# Nanobody substitutions against a NIPSNAP protein

Target, a NIPSNAP protein from Pseudomonadota (possibly a single domain): MSNSLWIHYARPRPHWYRLSETERREKQARWDQLAKQAIQAGAARIGVYHIRGQHDFQTVELWHFPDAEAAFAHWANLTAAAYNEWFAFSNNIGLPLENSAYEHAGS

Starting nanobody, numbered sequentially along the chain: QVQLVESGGGLVQAGGSLRLACIASGRTQVIELVAWFRQAPGKEREFVAAIEWFSGSTYYGESVKGRFTISRDNAKNTVYLQMNRLKPEDTAVYFCAADLVLSPQRSEPSVYDFWGQGTQVTVSS

In silico complex, binder last:
Amino acid sequence: MSNSLWIHYARPRPHWYRLSETERREKQARWDQLAKQAIQAGAARIGVYHIRGQHDFQTVELWHFPDAEAAFAHWANLTAAAYNEWFAFSNNIGLPLENSAYEHAGS
Amino acid sequence: QVQLVESGGGLVQAGGSLRLACIASGRTQVIELVAWFRQAPGKEREFVAAIEWFSGSTYYGESVKGRFTISRDNAKNTVYLQMNRLKPEDTAVYFCAADLVLSPQRSEPSVYDFWGQGTQVTVSS
């Protein structure tokens, strides 16, 4: 199974900060449950970081998924759970840089 | 699949010390947080301590702060709980648990997906 990289940039929207601590915890617990489901199905979260060098987002998460379809499914599940209402985000899906193109050049 | 096995429990006199070990196996690379909980008969599980996999940051329940130390041995996939100045009130079954995300609700048993079988610690007067 190939590893697909999922790069998830995020920043809380201003109205996130107006929620009570209890309300924020409840929403985060729902998204954490989705993350656990993805991990149990074969994904791996490599890390979560504060980012520097650009202004649009506050954090980045790096994940490996079994394939691109699994990454898109997780993205869709977050959206269905209203993640985009509370967080601005951007995603990239990276595929392995394949050596087979160089090994098969001239074929 | 993550498997956790505790060891190091036993009988000890008040004021004594024990070191518990939690050995992780399986897909240990997805573990982000490991915690110890304890349960005395007739009581709910109580948070004891937790350690973050990457940073090594540690967290303690108020009843054990200053007496217990949680640590991790990277080479052995093992988390330790050093328990000093033990009291009869520390008598319980001690469980280790693993979380696949870094949940802020680290003191809540419900956020942990994998649990050991537990090891008995008995502190006599």

All structures and binding effects described here were predicted by computation, and none was measured.

## Trial 1

D99G+L102A ranked far better than the starting design and became the reference. In CDR3, D99 had formed a salt bridge with target K36, whereas G99 kept no steady contact. L102 had grazed target R45, and A102 grazed target D32 instead. Meanwhile, F54 in CDR2 gained packing on the target strand at R45, I46 and G47. The smaller residues may have let the binder settle differently, though their separate effects were unknown.

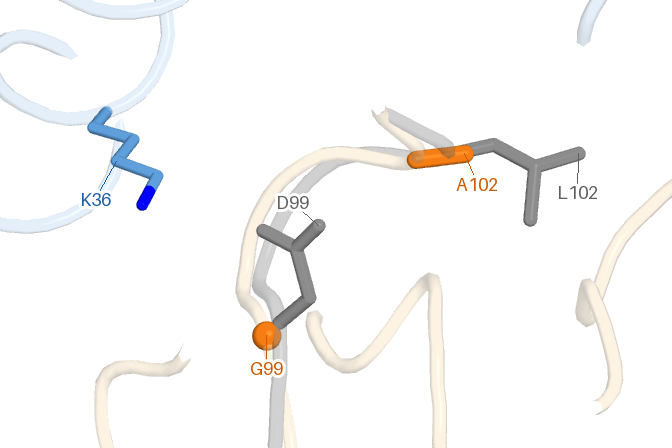
D99G+L102A near target K36, with old side chains in gray, new ones in orange and target residues in blue. In every panel, a dashed line is a polar contact in that particular model; the text follows the consensus of the predictions, so the two can differ.

## Trial 2

Predicted binding was stronger with W53R+P104W, and both substitutions were carried forward. In CDR2, W53 had made no steady contact, while R53 lightly touched target R45 and I46. In CDR3, P104 had only brushed target D32, but W104 packed on target R25 and hydrogen-bonded to its backbone. An indole offers both a broad face and a donor, which could suit this site, but the gain belonged to the pair.

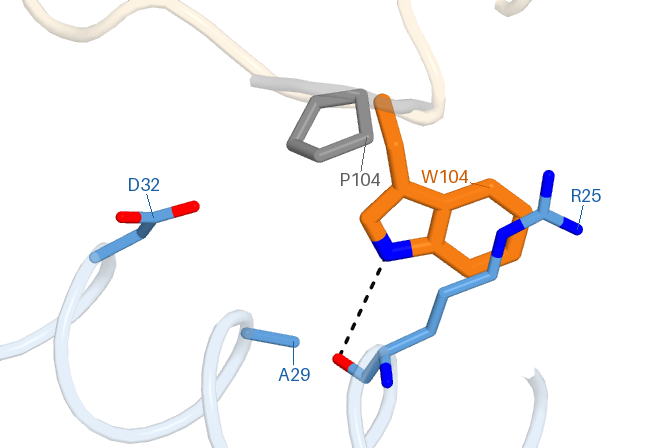
P104W with target R25, A29 and D32.

## Trial 3

E32D, in CDR1, was computed to be unfavorable. Binder E32 had both packed on target R45 and formed a salt bridge with it. Aspartate, one methylene shorter, kept the bridge but lost the packing, suggesting that length mattered as well as charge.

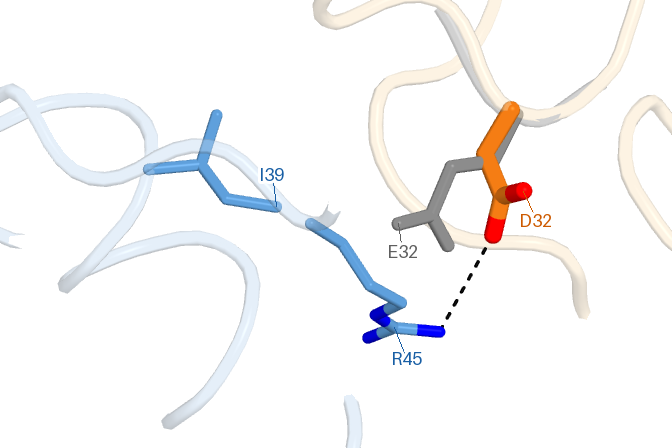
E32D with target I39 and R45.

## Trial 4

E32M also ranked worse than the reference. Methionine preserved the packing on target R45 but could not form the salt bridge. Binder V30 also lost its packing on target A44, as did binder V101 on target A35. Together with trial 3, this suggested that glutamate suited the arginine by supplying both reach and negative charge.

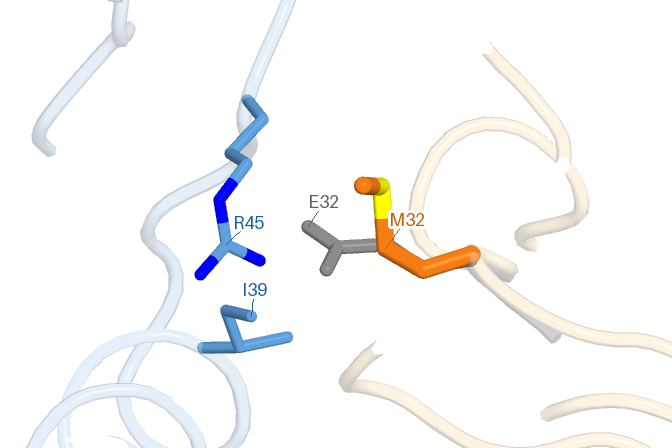
E32M with target I39 and R45.

## Trial 5

The calculation strongly disfavored E32D+F54L. The binder's new aspartate made only marginal contact with target R45, without a salt bridge. F54 had lain across target R45, I46, G47 and V48, whereas leucine packed only on G47. The setback exceeded that of E32D alone, so losing the flat ring probably added to the cost.

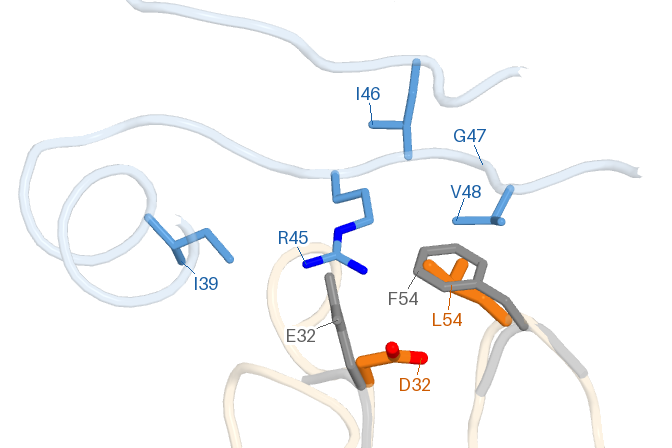
E32D+F54L with target I39, R45, I46, G47 and V48.

## Trial 6

S103F ranked better and joined the reference. In CDR3, serine had scarcely reached target D32, while phenylalanine packed along the target helix on D32, Q33 and K36. These polar residues have aliphatic stems, which probably gave the ring a surface to rest on. Binder D113 lost its packing on K36 but retained the salt bridge.

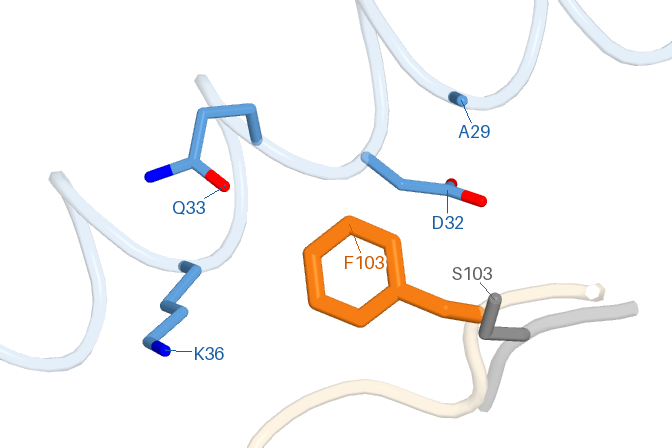
S103F with target A29, D32, Q33 and K36.

## Trial 7

Predicted binding was much weaker with F103W+D113W, and no reliable pose emerged. In the reference, F103 packed on target D32, Q33 and K36, and D113 paired with the charge of K36. Crowding by the larger rings or loss of the salt bridge could have been responsible, but there were no dependable new contacts to distinguish these possibilities.

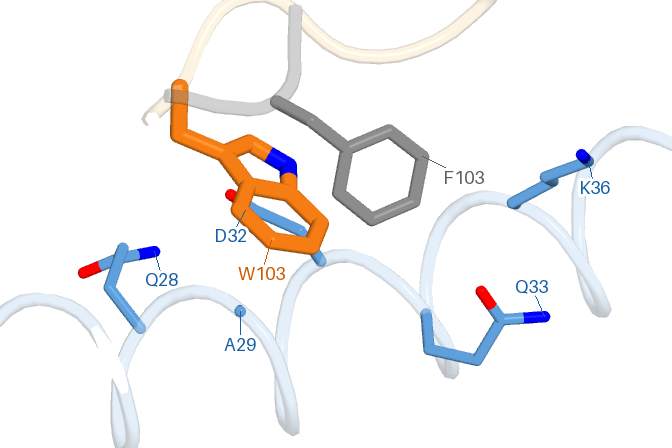
F103W laid onto the reference pose, with target Q28, A29, D32, Q33 and K36.

## Trial 8

F54N was disfavored by the calculation. Where phenylalanine had covered the target strand from R45 to V48, asparagine only skimmed G47 and V48. Binder E32 also stopped packing on target R45. A glycine such as G47 leaves the strand's backbone exposed, and a small polar amide probably covered that surface less well than a ring.

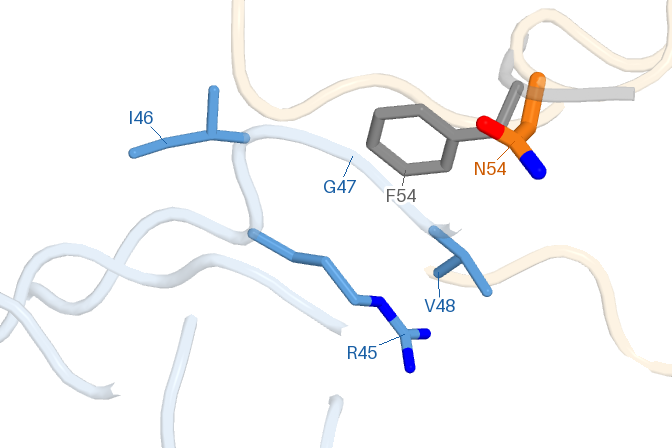
F54N with target R45, I46, G47 and V48.

## Trial 9

R53W+F54N ranked far worse. In the current reference, R53 hydrogen-bonded to the backbone of target R45, but W53 had no steady contact. N54 merely brushed target I46, G47 and V48. Packing was also lost between binder E32 and target R45, and between binder L100 and target K36. The decline was larger than with F54N alone, implying that R53 contributed, perhaps through its hydrogen bond.

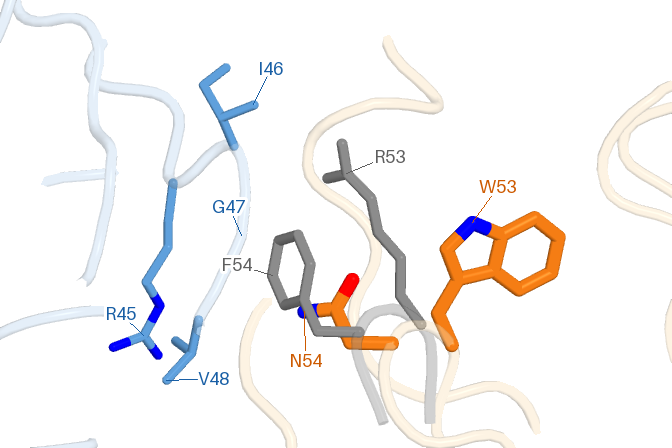
R53W+F54N with target R45, I46, G47 and V48.

## Trial 10

F54M+Q105E was computed to be highly unfavorable. M54 packed on target R45 and G47 but gave up the ring's contacts with I46 and V48, and binder E32 lost its packing on R45. In CDR3, Q105 had grazed target A29, while E105 made no lasting contact. Thinner coverage of the strand was a plausible cause, although the added negative charge could also have mattered.

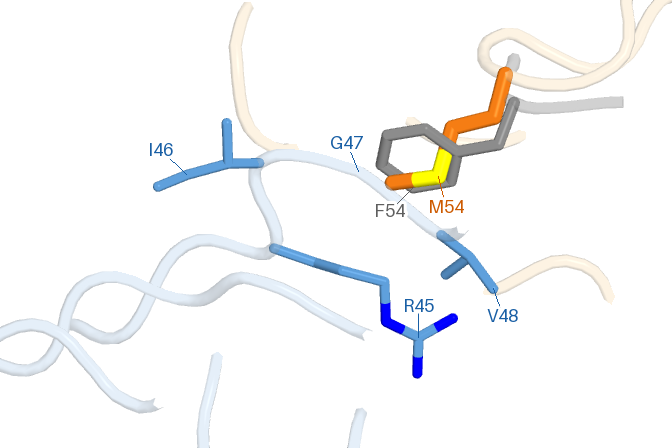
F54M with target R45, I46, G47 and V48.

## Trial 11

With E32Q+D113S, the design ranked far worse and could not be placed confidently on the target. The substitutions removed the carboxylates that had paired binder E32 with target R45 and binder D113 with target K36. Glutamine and serine can hydrogen-bond but cannot offset a positive charge. The result fitted a need for acidic partners without showing which mattered more.

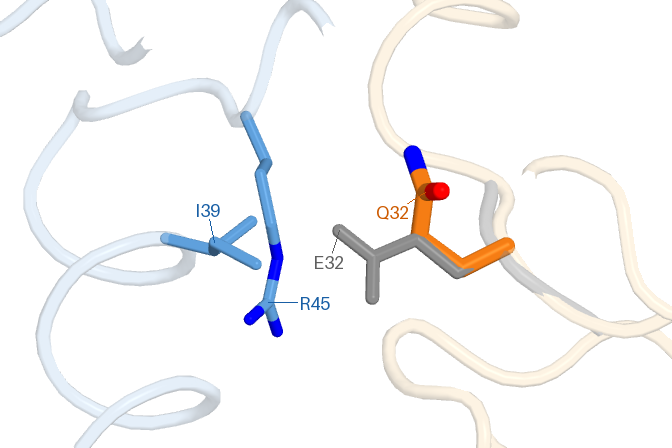
E32Q laid onto the reference pose, with target I39 and R45.

## Trial 12

R53W+W104P, which restored the starting residues at both positions, made predicted binding much weaker. W53 lacked the hydrogen bond from R53 to the backbone of target R45 and formed no steady contact in its place. W104 had packed on target R25, whereas the compact proline only grazed target R25 and D32. This supported the pair from trial 2 but again left their shares unresolved.

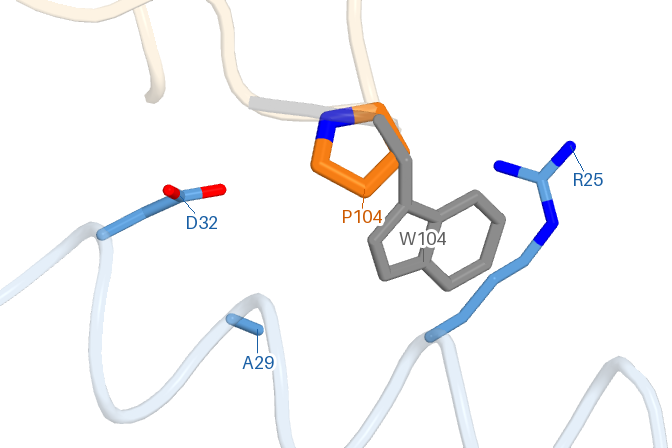
W104P with target R25, A29 and D32.

## Trial 13

R27L+F54V was heavily disfavored, and its pose was uncertain. In CDR1, R27 had hydrogen-bonded to the backbone of target I39, G42 and A43 and packed on G42, where the helix gives way to a loop. A leucine side chain cannot donate such bonds, and valine offers much less surface than F54 had laid on the target strand. Either loss could have unsettled the interface.

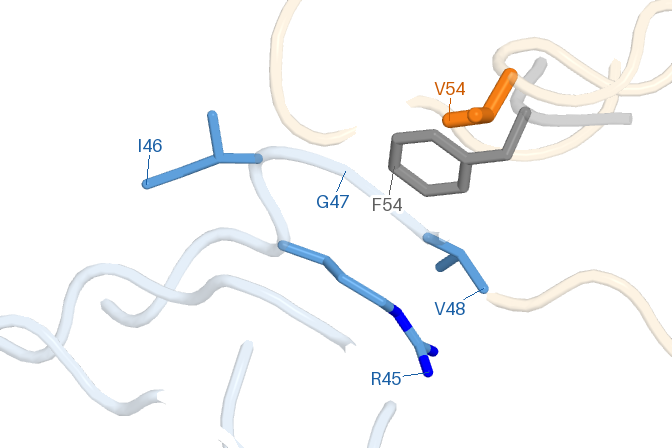
F54V laid onto the reference pose, with target R45, I46, G47 and V48.

## Trial 14

R53W+L100R ranked far below the reference, with no trustworthy pose. R53 had bonded to the backbone of target R45, and L100 in CDR3 had packed on target K36, I39 and Q40. Arginine at 100 would bring positive charge near K36 and replace a hydrophobic partner for I39. That mismatch was plausible but could not be separated from the loss of R53.

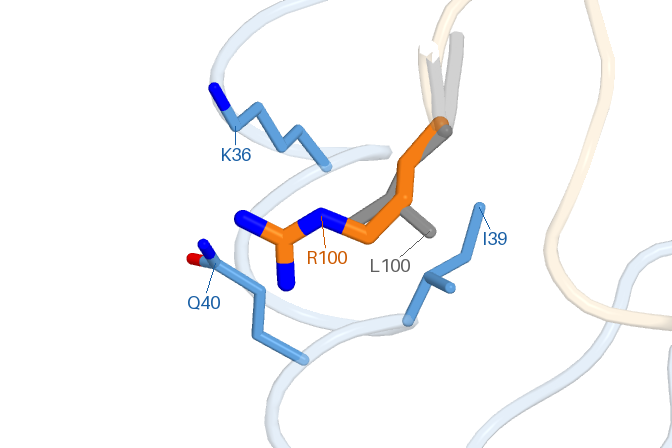
L100R laid onto the reference pose, with target K36, I39 and Q40.

## Trial 15

L100N alone was computed to be very unfavorable and likewise left the pose unresolved. Asparagine is close to leucine in shape but polar, making it a poor substitute against target I39 and the stems of target K36 and Q40. This single substitution pointed to hydrophobic packing at binder position 100 as an important anchor.

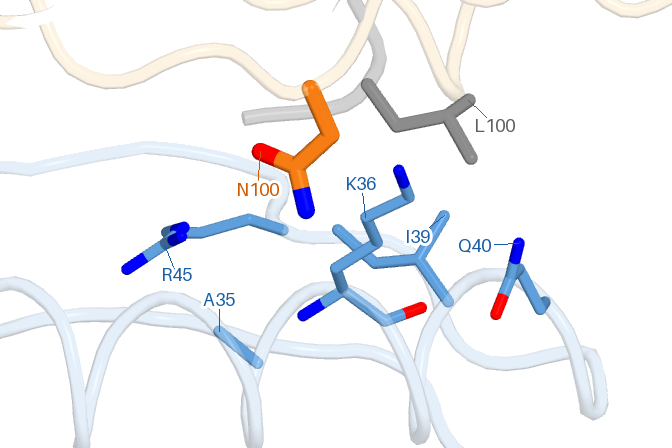
L100N laid onto the reference pose, with target A35, K36, I39, Q40 and R45.

## Trial 16

Predicted binding fell sharply with E32M+F54W. M32 packed on target R45 without glutamate's salt bridge. W54 packed on target I46 and G47 but lost phenylalanine's contacts with R45 and V48, and binder R53 no longer bonded to the R45 backbone. E32M alone had cost less, albeit on an earlier reference, hinting that the larger ring fitted this strand less well.

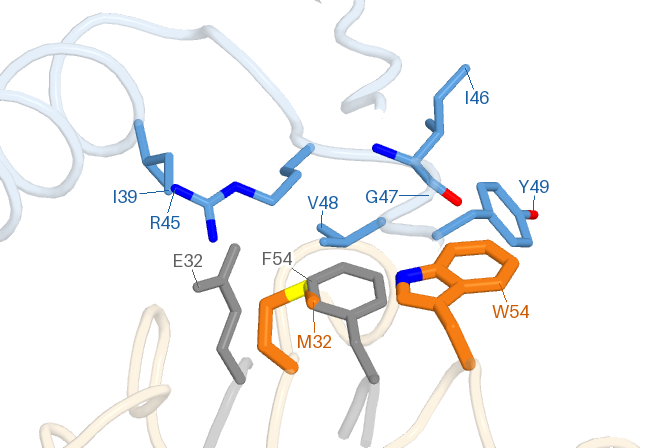
E32M+F54W with target I39, R45, I46, G47, V48 and Y49.

## The final design

The best design was the reference set in trial 6, carrying W53R+D99G+L102A+S103F+P104W. It ranked far better than the start, and its interface was predicted with confidence.

Final sequence: QVQLVESGGGLVQAGGSLRLACIASGRTQVIELVAWFRQAPGKEREFVAAIERFSGSTYYGESVKGRFTISRDNAKNTVYLQMNRLKPEDTAVYFCAAGLVAFWQRSEPSVYDFWGQGTQVTVSS

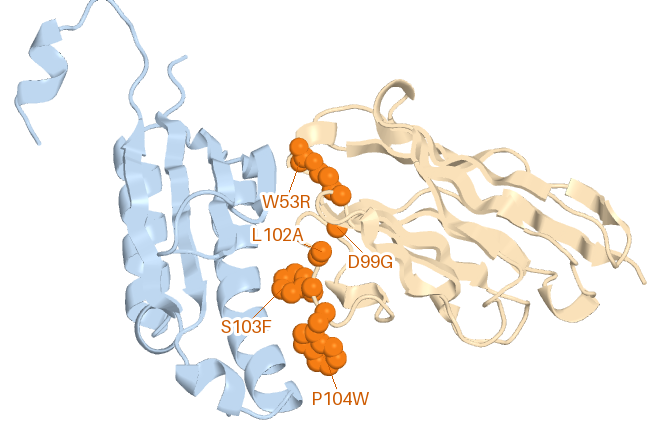
The final complex, with the target in pale blue, the binder in pale orange and side chains that differ from the start as orange spheres.

## What this target wants from a binder

Along the target helix, the predictions favored hydrophobic CDR3 side chains: L100 against target K36, I39 and Q40, F103 against target D32, Q33 and K36, and W104 against target R25. Binder D113 supplied an acidic partner for K36. Small residues at binder positions 99 and 102 were favored as a pair, despite the loss of a salt bridge. Binder V101 packed on target D32, A35 and K36, and binder V30 on target I39 and A44, but neither was varied.

At the target strand, the calculation preferred phenylalanine at binder position 54 to cover R45 through V48, and glutamate at binder position 32 to give R45 both packing and a salt bridge. Binder arginines provided hydrogen bonds to the target backbone, R53 at R45 and R27 at I39, G42 and A43.

The clearest things to avoid, according to the predictions, were shortening or neutralizing binder E32 and placing a small polar residue at binder position 54 or 100. Every other replacement of F54, and each replacement of R27, R53, F103, W104 or D113, also ranked worse, but only in combinations, so those individual preferences remained less certain.